Nanobody substitutions against a Methanocella Rieske-type ferredoxin

A surface made largely of methionine, glycine and exposed backbone poses an awkward chemical problem. Methionines are greasy and flexible, glycines offer no side chain to grip, and backbone hydrogen bonds demand precise geometry. This was the kind of site that a 125-residue nanobody faced on a 2Fe-2S Rieske-type ferredoxin from Methanocella. All structures and binding effects described here were computed, not measured.

Target sequence: MVYTKVAKTADIQPGTIKGFVIDGKKIAVANVDGQFFSIEDSCPHQKQPLSQGMMMGNVVMCLYHGYRVDLTTGESLNTANERVKTYPAKVEGDDILIDV

Starting nanobody: QVQLQESGGGLVQPGGSLRLSCAASGLTISSYPMGWFRQAPGKEREFVAMIIILFDVTDYADSVKGRFTISRDNGKNTVYLQMDSLKPEDTAVYYCAAVRFTTGNLNYPSTYSSWGQGTQVTVSS

A model of the two together, with the target as the first chain:
């Protein structure tokens, strides 16, 4: 496992989600009430960036088709047995680190 | 200019029902997330329900789930909140709100850029 710094905690305010490219991978990082979660930044249905979506609690919704993903598990709320890849995230000091 | 006008509040006994209306002008309700929030005296404004008409998506606060229903009439450009099985703890000023240009969490009042003036709901024993 290799943790990579992606941002400062202050760069991703509670209730927001931002997209990053790390080692050629599109990753979305969300702040859910002070906890950070990271998922693949691609909607499974139409490949649109989830980082440009809207959050509802621990869920993010893609604005193109309304596809919804649980940020904590990567599971689709629209399609059974469909999921988006998740990446372990942690905070050290004021740095957000992702295991890509 | 966006205007949201709530109506339908009033006094009701516990177990009763009310339907709130939010008439919108200056925006098309089918194009923007819409929400209901409430504020009791001395408390912060809290999430009640939201609807994204374009995707037929709704969500509710746990405290009202199963009792309240958000709906709409696109022809009247109006969002509704049907409130059933009302309890004294539902007493509050209820606000309609819309999201115009920000991303964020739809459960947070700060995500909503347009607000109505509010309508009082009082549930008294």
């Amino acid at each position: 496992m290799v943790y990579t710094k992606v941002a400062k905690t202050a760069d991703i305010q509670p209730g927001t989600i931002k997209g990053f490219v790390i080692d050629g991978k599109k990753i979305a990082v969300a702040n859910v009430d002070g906890q950070f979660f990271s998922i693949e930044d691609s909607c499974p249905h139409q490949k649109q960036p989830l980082s440009q979506g809207m959050m509802m609690g621990n869920v993010v919704m893609c604005l193109y088709h309304g596809y919804r993903v649980d940020l904590t598990t990567g599971e689709s709320l629209n399609t059974a047995n469909e999921r988006v890849k998740t990446y372990p995230a942690k905070v050290e000091g004021d740095d957000i680190l992702i295991d890509v | 200019q966006v205007q949201l006008q709530e109506s339908g509040g009033g006094l009701v006994q516990p177990g009763g029902s009310l339907r709130l209306s939010c008439a919108a002008s200056g925006l098309t309700i089918s194009s923007y997330p819409m929400g209901w929030f409430r504020q009791a005296p001395g408390k912060e404004r809290e999430f009640v329900a939201m609807i994204i008409i374009l995707f037929d998506v709704t969500d509710y606060a746990d405290s009202v789930k199963g009792r309240f229903t958000i709906s709409r009439d696109n022809g009247k450009n109006t969002v509704y909140l049907q409130m059933d099985s009302l309890k004294p703890e539902d007493t509050a000023v209820y606000y309609c709100a819309a999201v115009r240009f920000t991303t964020g969490n739809l459960n947070y009042p700060s995500t909503y850029s347009s607000w109505g003036q509010g309508t009082q709901v009082t549930v008294s024993s």

Numbering runs sequentially along each chain, without an antibody scheme. At the start, the binder's CDR2 loop lay against target Met56, Met61, the Leu63 to Gly66 stretch and Arg68. Its CDR3 ran along the target's Met54 to Met56 strand and reached Pro14, Gly15 and Asp33. Each design was made from and compared with the parent, meaning the best design up to that point.

Design 1. Asn105→Trp in CDR3 was predicted to impair binding. The asparagine had touched target Gly15, Met55 and Met56 and hydrogen-bonded to the backbone at Gly15 and Gly57. Tryptophan also reached target Thr16, Ile17, Ala30, Val32 and Leu71, but the Gly15 bond disappeared, as did binder Val57's contact with target Arg68. The large ring may have gained its extra surface by shifting the binder.

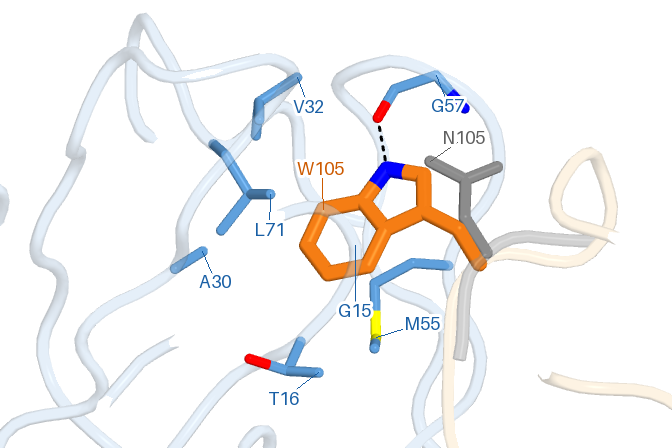
Asn105→Trp near target Gly15, Met55 and Gly57, with the old side chain gray, the new one orange and target residues blue. Only one of the repeated predictions is pictured each time, with dashes for its possible hydrogen bonds; the text follows the consensus of the predictions, so the two can differ.

Design 2. With Asn107→Tyr in CDR3, the modelled interaction got stronger. Asparagine had only grazed target Met56 and Gly57, whereas tyrosine rested against both. A flat ring probably suited this spot because it could cover the methionine and lie close to the glycine backbone. This design became the parent.

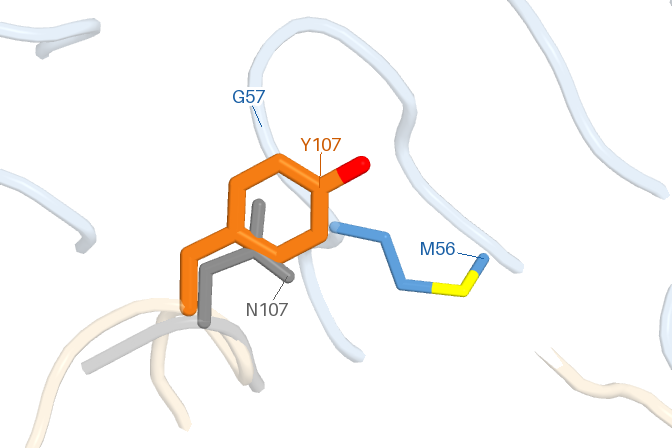
Asn107→Tyr beside target Met56 and Gly57.

Design 3. Phe55→Asn in CDR2, together with Tyr107→Ile, made predicted binding far weaker. The phenylalanine had covered target Met61 and Leu63 through Gly66, and the tyrosine had covered Met56 and Gly57. With both rings gone, the complex could not be modelled reliably, so neither the new contacts nor each substitution's share could be judged.

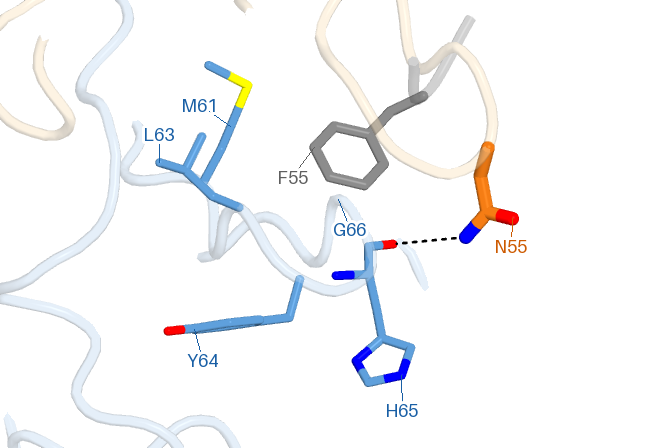
Phe55→Asn with target Met61, Leu63, Tyr64, His65 and Gly66.

Design 4. Thr103→Lys in CDR3 ranked higher. Threonine had touched only target Met54. Lysine kept that contact, added target Gly53 and hydrogen-bonded to the backbone of Ser51. Its long, flexible chain likely let it lie along the surface and still bring its amine to a backbone oxygen. The lysine was carried forward.

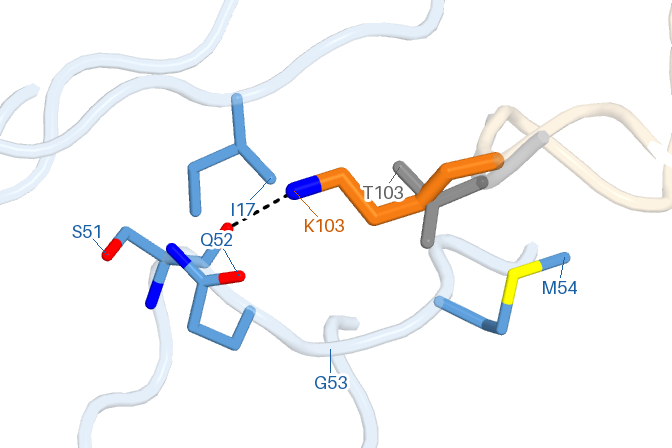
Thr103→Lys near target Ser51, Gly53 and Met54.

Design 5. Tyr108→Ser in CDR3 was predicted to impair binding severely. Tyrosine had lain against target Pro14 and Gly15 and formed hydrogen bonds with Asp33, including its backbone. Serine made no consistent contact. It still had a hydroxyl, but presumably that was of little use without the ring to provide reach and cover the proline.

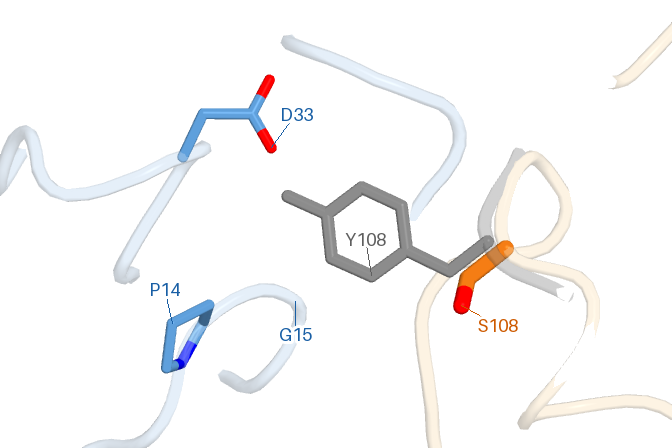
Tyr108→Ser with target Pro14, Gly15 and Asp33.

Design 6. Leu106→Ile in CDR3 ranked far lower. Both isomers touched target Met54 and Met56 and paired with the backbone of Met55. The losses were nearby: binder Asn105 let go of target Met56 and Gly57, and Tyr108 lost its bond to the target's Asp33 backbone, although binder Val99 and Thr111 picked up Met54. Isoleucine branches right next to the main chain, which may have distorted the loop.

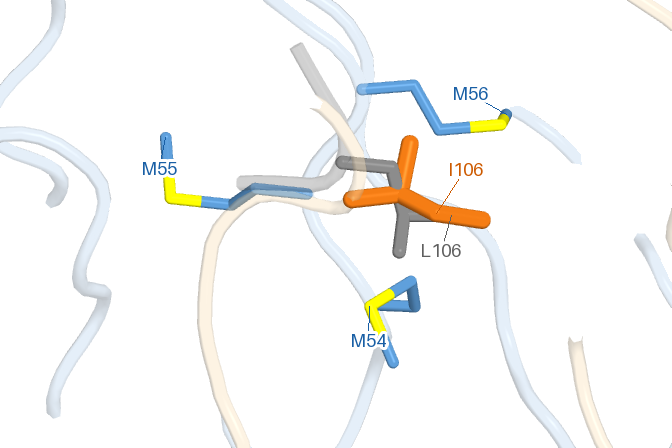
Leu106→Ile against target Met54, Met55 and Met56.

Design 7. Predicted binding was weaker with Tyr108→Leu. Leucine only brushed target Pro14 and Gly15, and its side chain could not hydrogen-bond to Asp33. The penalty was smaller than with serine, which suggested that nonpolar bulk replaced part of what tyrosine supplied.

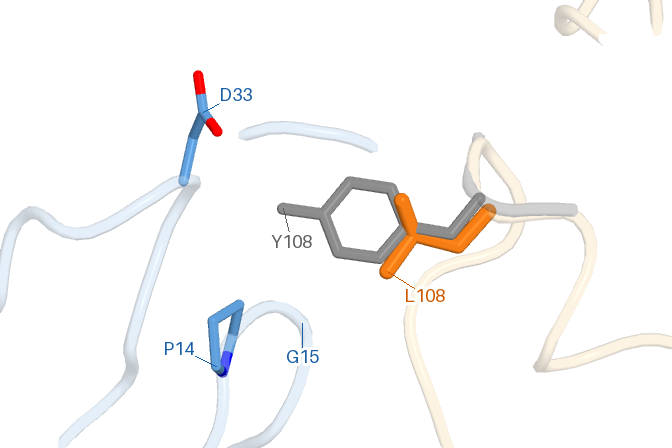
Tyr108→Leu near target Pro14, Gly15 and Asp33.

Design 8. Asn105→Ile made the modelled interaction much weaker. Asparagine had been tied to the target backbone at Gly15 and Gly57, while the isoleucine variant gave no trustworthy binding arrangement. Since tryptophan had cost less, size alone was an unlikely cause. Branching beside the main chain may have been the problem here too.

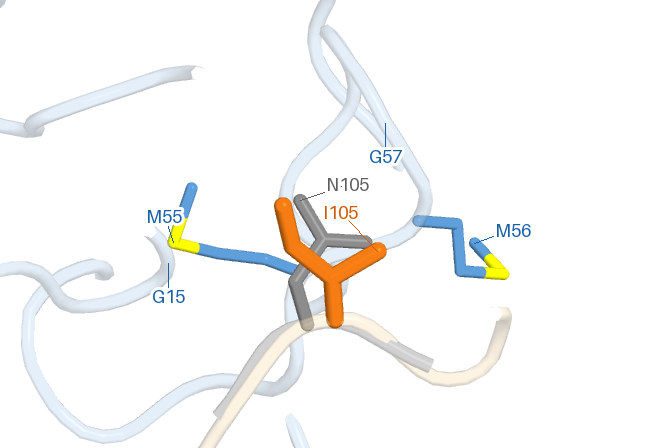
Asn105→Ile with target Gly15, Met55, Met56 and Gly57.

Design 9. The Lys103→Trp variant was predicted to bind much more weakly. Tryptophan touched target Met54 and Leu63 but gave up Gly53 and the hydrogen bond to Ser51. This position seemed to benefit more from a slender donor that could reach the backbone than from additional hydrophobic surface.

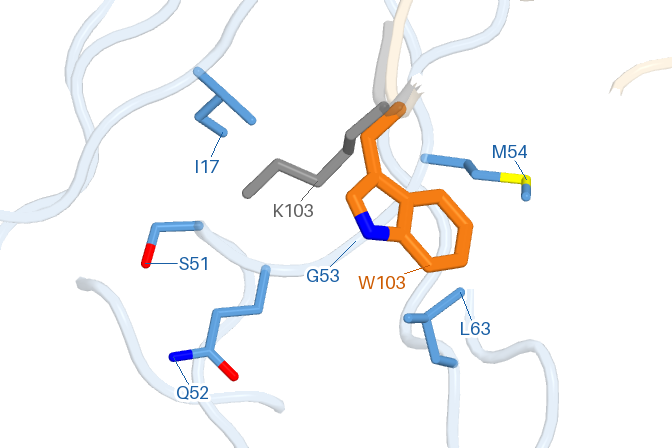
Lys103→Trp among target Ser51, Gly53, Met54 and Leu63.

Design 10. Tyr108→Trp ranked far lower. The new ring still lay on target Pro14 and Gly15, but the Asp33 hydrogen bonds were gone, and binder Asn105 no longer rested on Gly15. Tryptophan fared worse than leucine, which also lacked those bonds, so its bulk may have disturbed the neighboring loop as well.

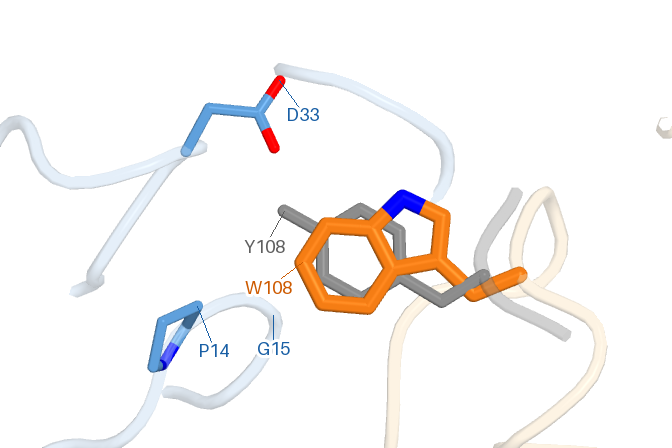
Tyr108→Trp beside target Pro14, Gly15 and Asp33.

Design 11. On its own, Phe55→Thr was predicted to impair binding. Threonine kept target His65 and Gly66 but lost Met61, Leu63 and Tyr64. Binder Val57 gained contact with Met61, apparently without making up the difference. A short polar side chain probably could not span this broad, partly hydrophobic patch.

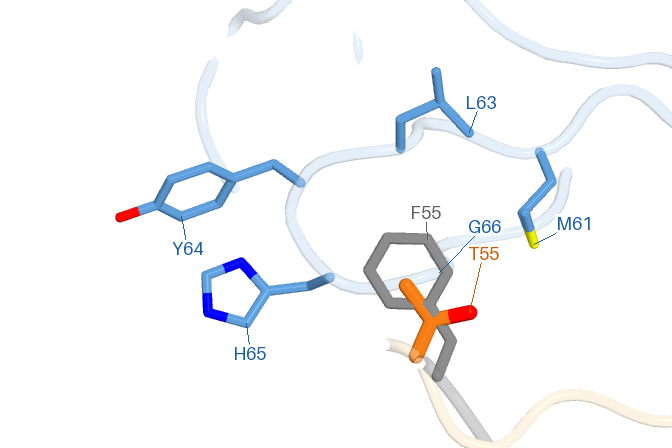
Phe55→Thr with target Met61 and the Leu63 to Gly66 stretch.

Design 12. Pro33→Val in CDR1 and Phe101→Met in CDR3 were together predicted to improve binding. Neither original residue had held a consistent contact, and both replacements settled against target Met54, a natural partner for nonpolar side chains. CDR3 also rearranged its hydrogen bonds. Binder Lys103 gained one to the target backbone at Ile17, and Tyr108 gained one at Pro14. Binder Asn105 now bonded to target Gly15 through its side chain instead of its backbone, and released Met56 and Gly57. Enclosing Met54 plausibly helped, but the two substitutions could not be credited separately. Both entered the parent.

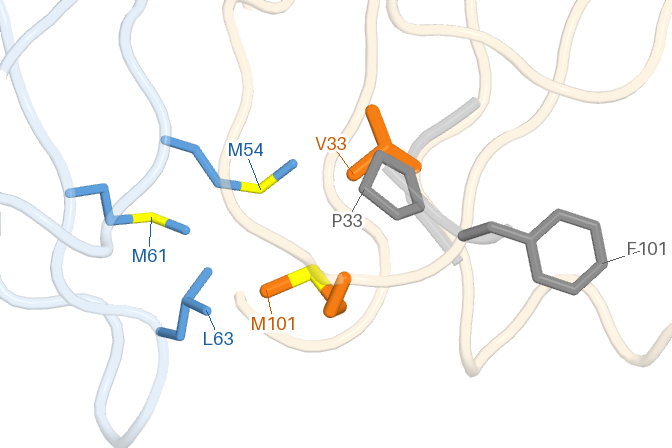
Pro33→Val and Phe101→Met near target Met54, Met61 and Leu63, with the old binder laid onto the new pose.

Design 13. With Arg100→Tyr in CDR3, predicted binding was far weaker. Arginine had only skimmed target Met54, and tyrosine made no lasting contact, so direct interactions did not explain the drop. Binder Asn105 and Tyr108 lost their backbone partners at target Gly15 and Pro14, hinting that the arginine supported the loop's shape.

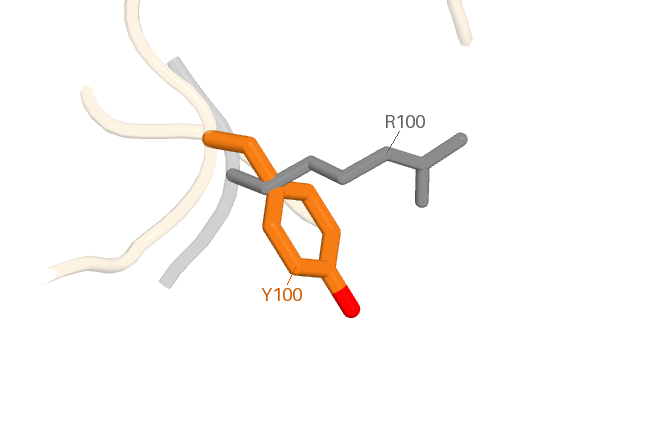
Arg100→Tyr, with no target residue close enough to be drawn.

Design 14. Gly104→Leu in CDR3 made the modelled interaction much weaker. Glycine had formed a main-chain hydrogen bond with target Met55. Leucine lost it and made only glancing contact with target Gly15, Thr16 and Met55. Binder Asn105 regained target Met56 and Gly57, but the Ile17 and Gly15 bonds and binder Val33's contact with Met54 went. The close approach of the two backbones probably left no room for leucine.

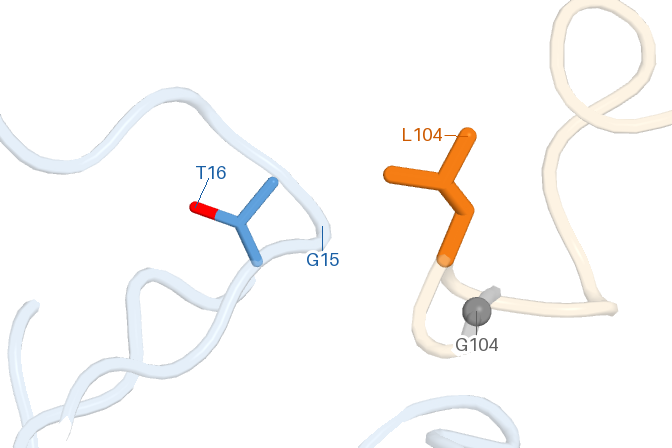
Gly104→Leu next to target Gly15 and Thr16.

Design 15. Phe55→Asp combined with Lys103→Arg ranked far lower. Arginine reproduced lysine's contacts in this parent, bonding to the target backbone at Ile17 and Ser51 and touching Gln52. Aspartate lost target Met61 and His65 and scarcely reached Gly66, while binder Val33 slipped off target Met54. A small charged group on a greasy patch was the likelier culprit, though this pair alone could not establish that.

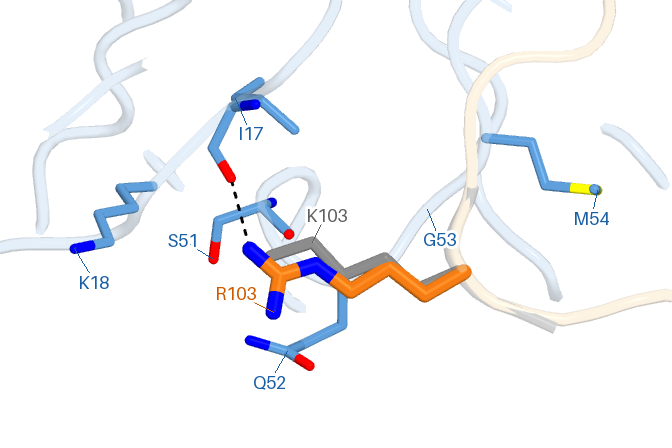
Lys103→Arg near target Ile17, Ser51 and Gln52.

Design 16. Ile52→Leu with Phe55→Ile, both in CDR2, was predicted to bind more weakly than the parent. Leucine kept target Met61 but lost Met56. Isoleucine only grazed target Leu63 and Gly66, where the ring had covered Met61, His65 and Gly66. Binder Val33 and Lys103 also lost target Met54 and Ile17, respectively. Both replacements were hydrophobic, so shape seemed to matter, although their effects were not separated.

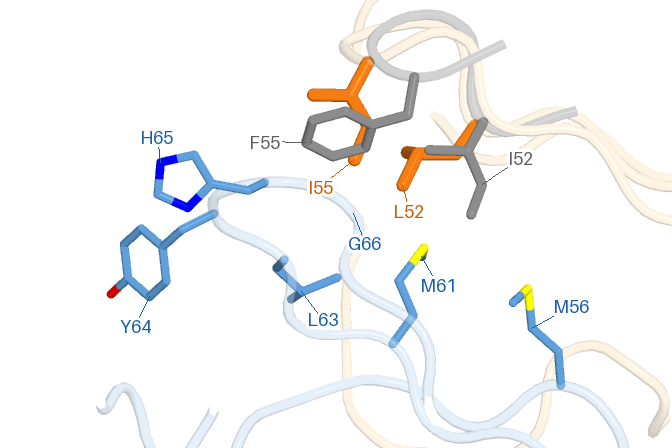
Ile52→Leu and Phe55→Ile with target Met56, Met61, Leu63, His65 and Gly66.

Design 17. Lys103→Thr plus Tyr107→Gln was predicted to impair binding severely. Threonine bonded to the target backbone at Gly53 in place of Ile17 and Ser51, and glutamine made only faint contact with Met56 and Gly57. Both changes probably contributed, since designs 2 and 4 had favored tyrosine and lysine individually.

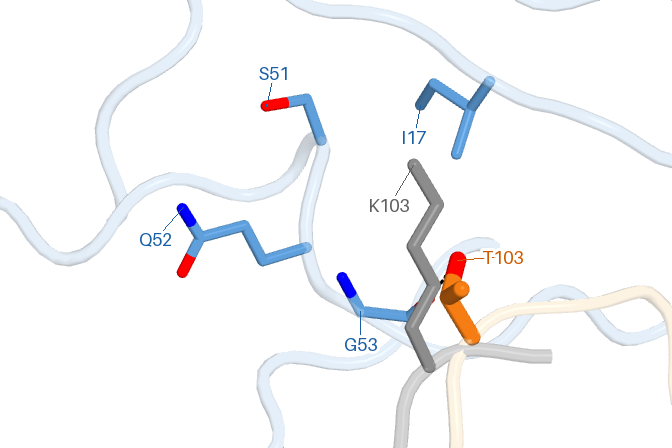
Lys103→Thr near target Ile17, Ser51, Gln52 and Gly53.

Design 18. Lys103→Arg alone gave weaker predicted binding. Arginine kept the target's Ile17 backbone and Gln52 but this time missed Ser51. The charge was unchanged, so the broad guanidinium group may have fitted less well than lysine's compact amine. The drop was milder than in design 15, implying that Asp55 had added a cost there.

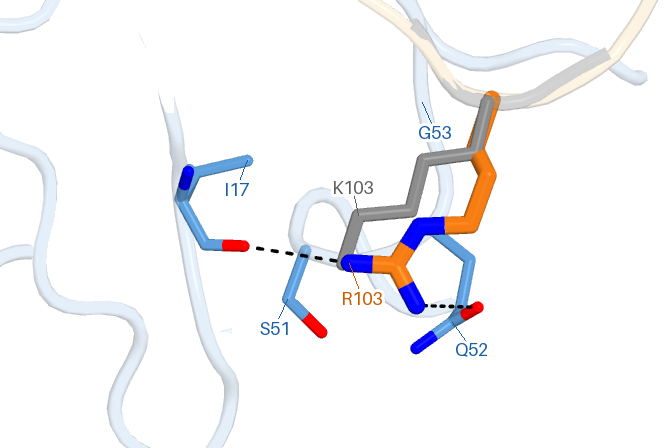
Lys103→Arg with target Ile17, Ser51, Gln52 and Gly53.

Design 19. Asn105→Tyr left predicted binding about the same. Tyrosine kept contact with target Gly15 and Met55, added Met56 and Gly57, and exchanged the Gly15 hydrogen bond for one to the Gly57 backbone. Binder Leu106 meanwhile lost target Met56. The gains and losses appeared to cancel, and the parent kept asparagine.

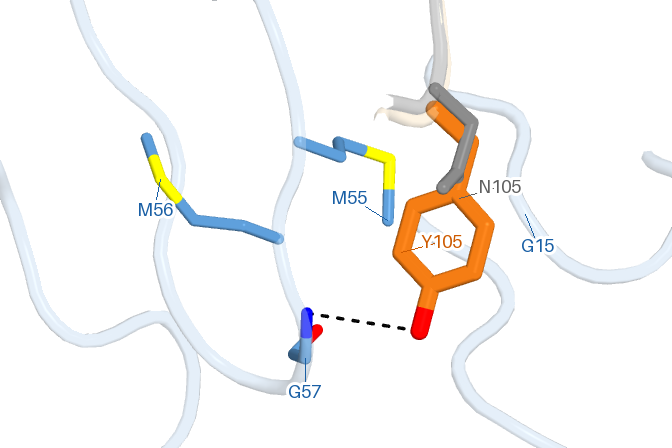
Asn105→Tyr among target Gly15, Met55, Met56 and Gly57.

The best overall was design 12, carrying Pro33→Val, Phe101→Met, Thr103→Lys and Asn107→Tyr. It ranked far higher than the starting nanobody, and its interface was predicted with confidence.

Final nanobody: QVQLQESGGGLVQPGGSLRLSCAASGLTISSYVMGWFRQAPGKEREFVAMIIILFDVTDYADSVKGRFTISRDNGKNTVYLQMDSLKPEDTAVYYCAAVRMTKGNLYYPSTYSSWGQGTQVTVSS

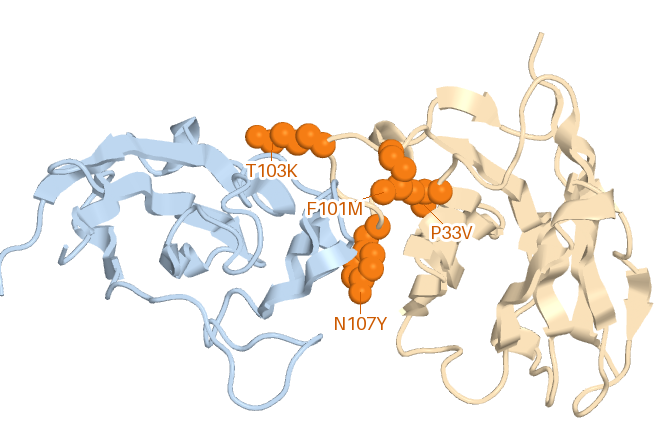
The whole final complex, with the target pale blue, the binder pale orange and side chains that differ from the start as orange spheres.

For this target, the predictions favored pairing CDR3 with the Met55 backbone and surrounding the neighboring methionines with well-fitted nonpolar side chains. Binder Gly104 and Leu106 made the pairing. Binder Val33, Met101 and Leu106 enclosed target Met54, while Met50, Ile52, Leu106 and Tyr107 covered target Met56. Aromatic rings were preferred on the flatter patches, with binder Phe55 over target Met61, His65 and Gly66, Tyr107 by Gly57, and Tyr108 by Pro14 and Gly15.

At the polar edges, the models favored hydrogen bonds to the target backbone. Lysine at binder position 103 reached target Ile17 and Ser51, the tyrosine at 108 reached Pro14, and either asparagine or tyrosine served at 105. The predictions argued against leucine in place of binder Gly104, isoleucine at 105 or 106, tryptophan at 103, 105 or 108, and small or polar replacements for Phe55 and Tyr108. They also favored keeping binder Arg100, even though it made almost no contact with the target.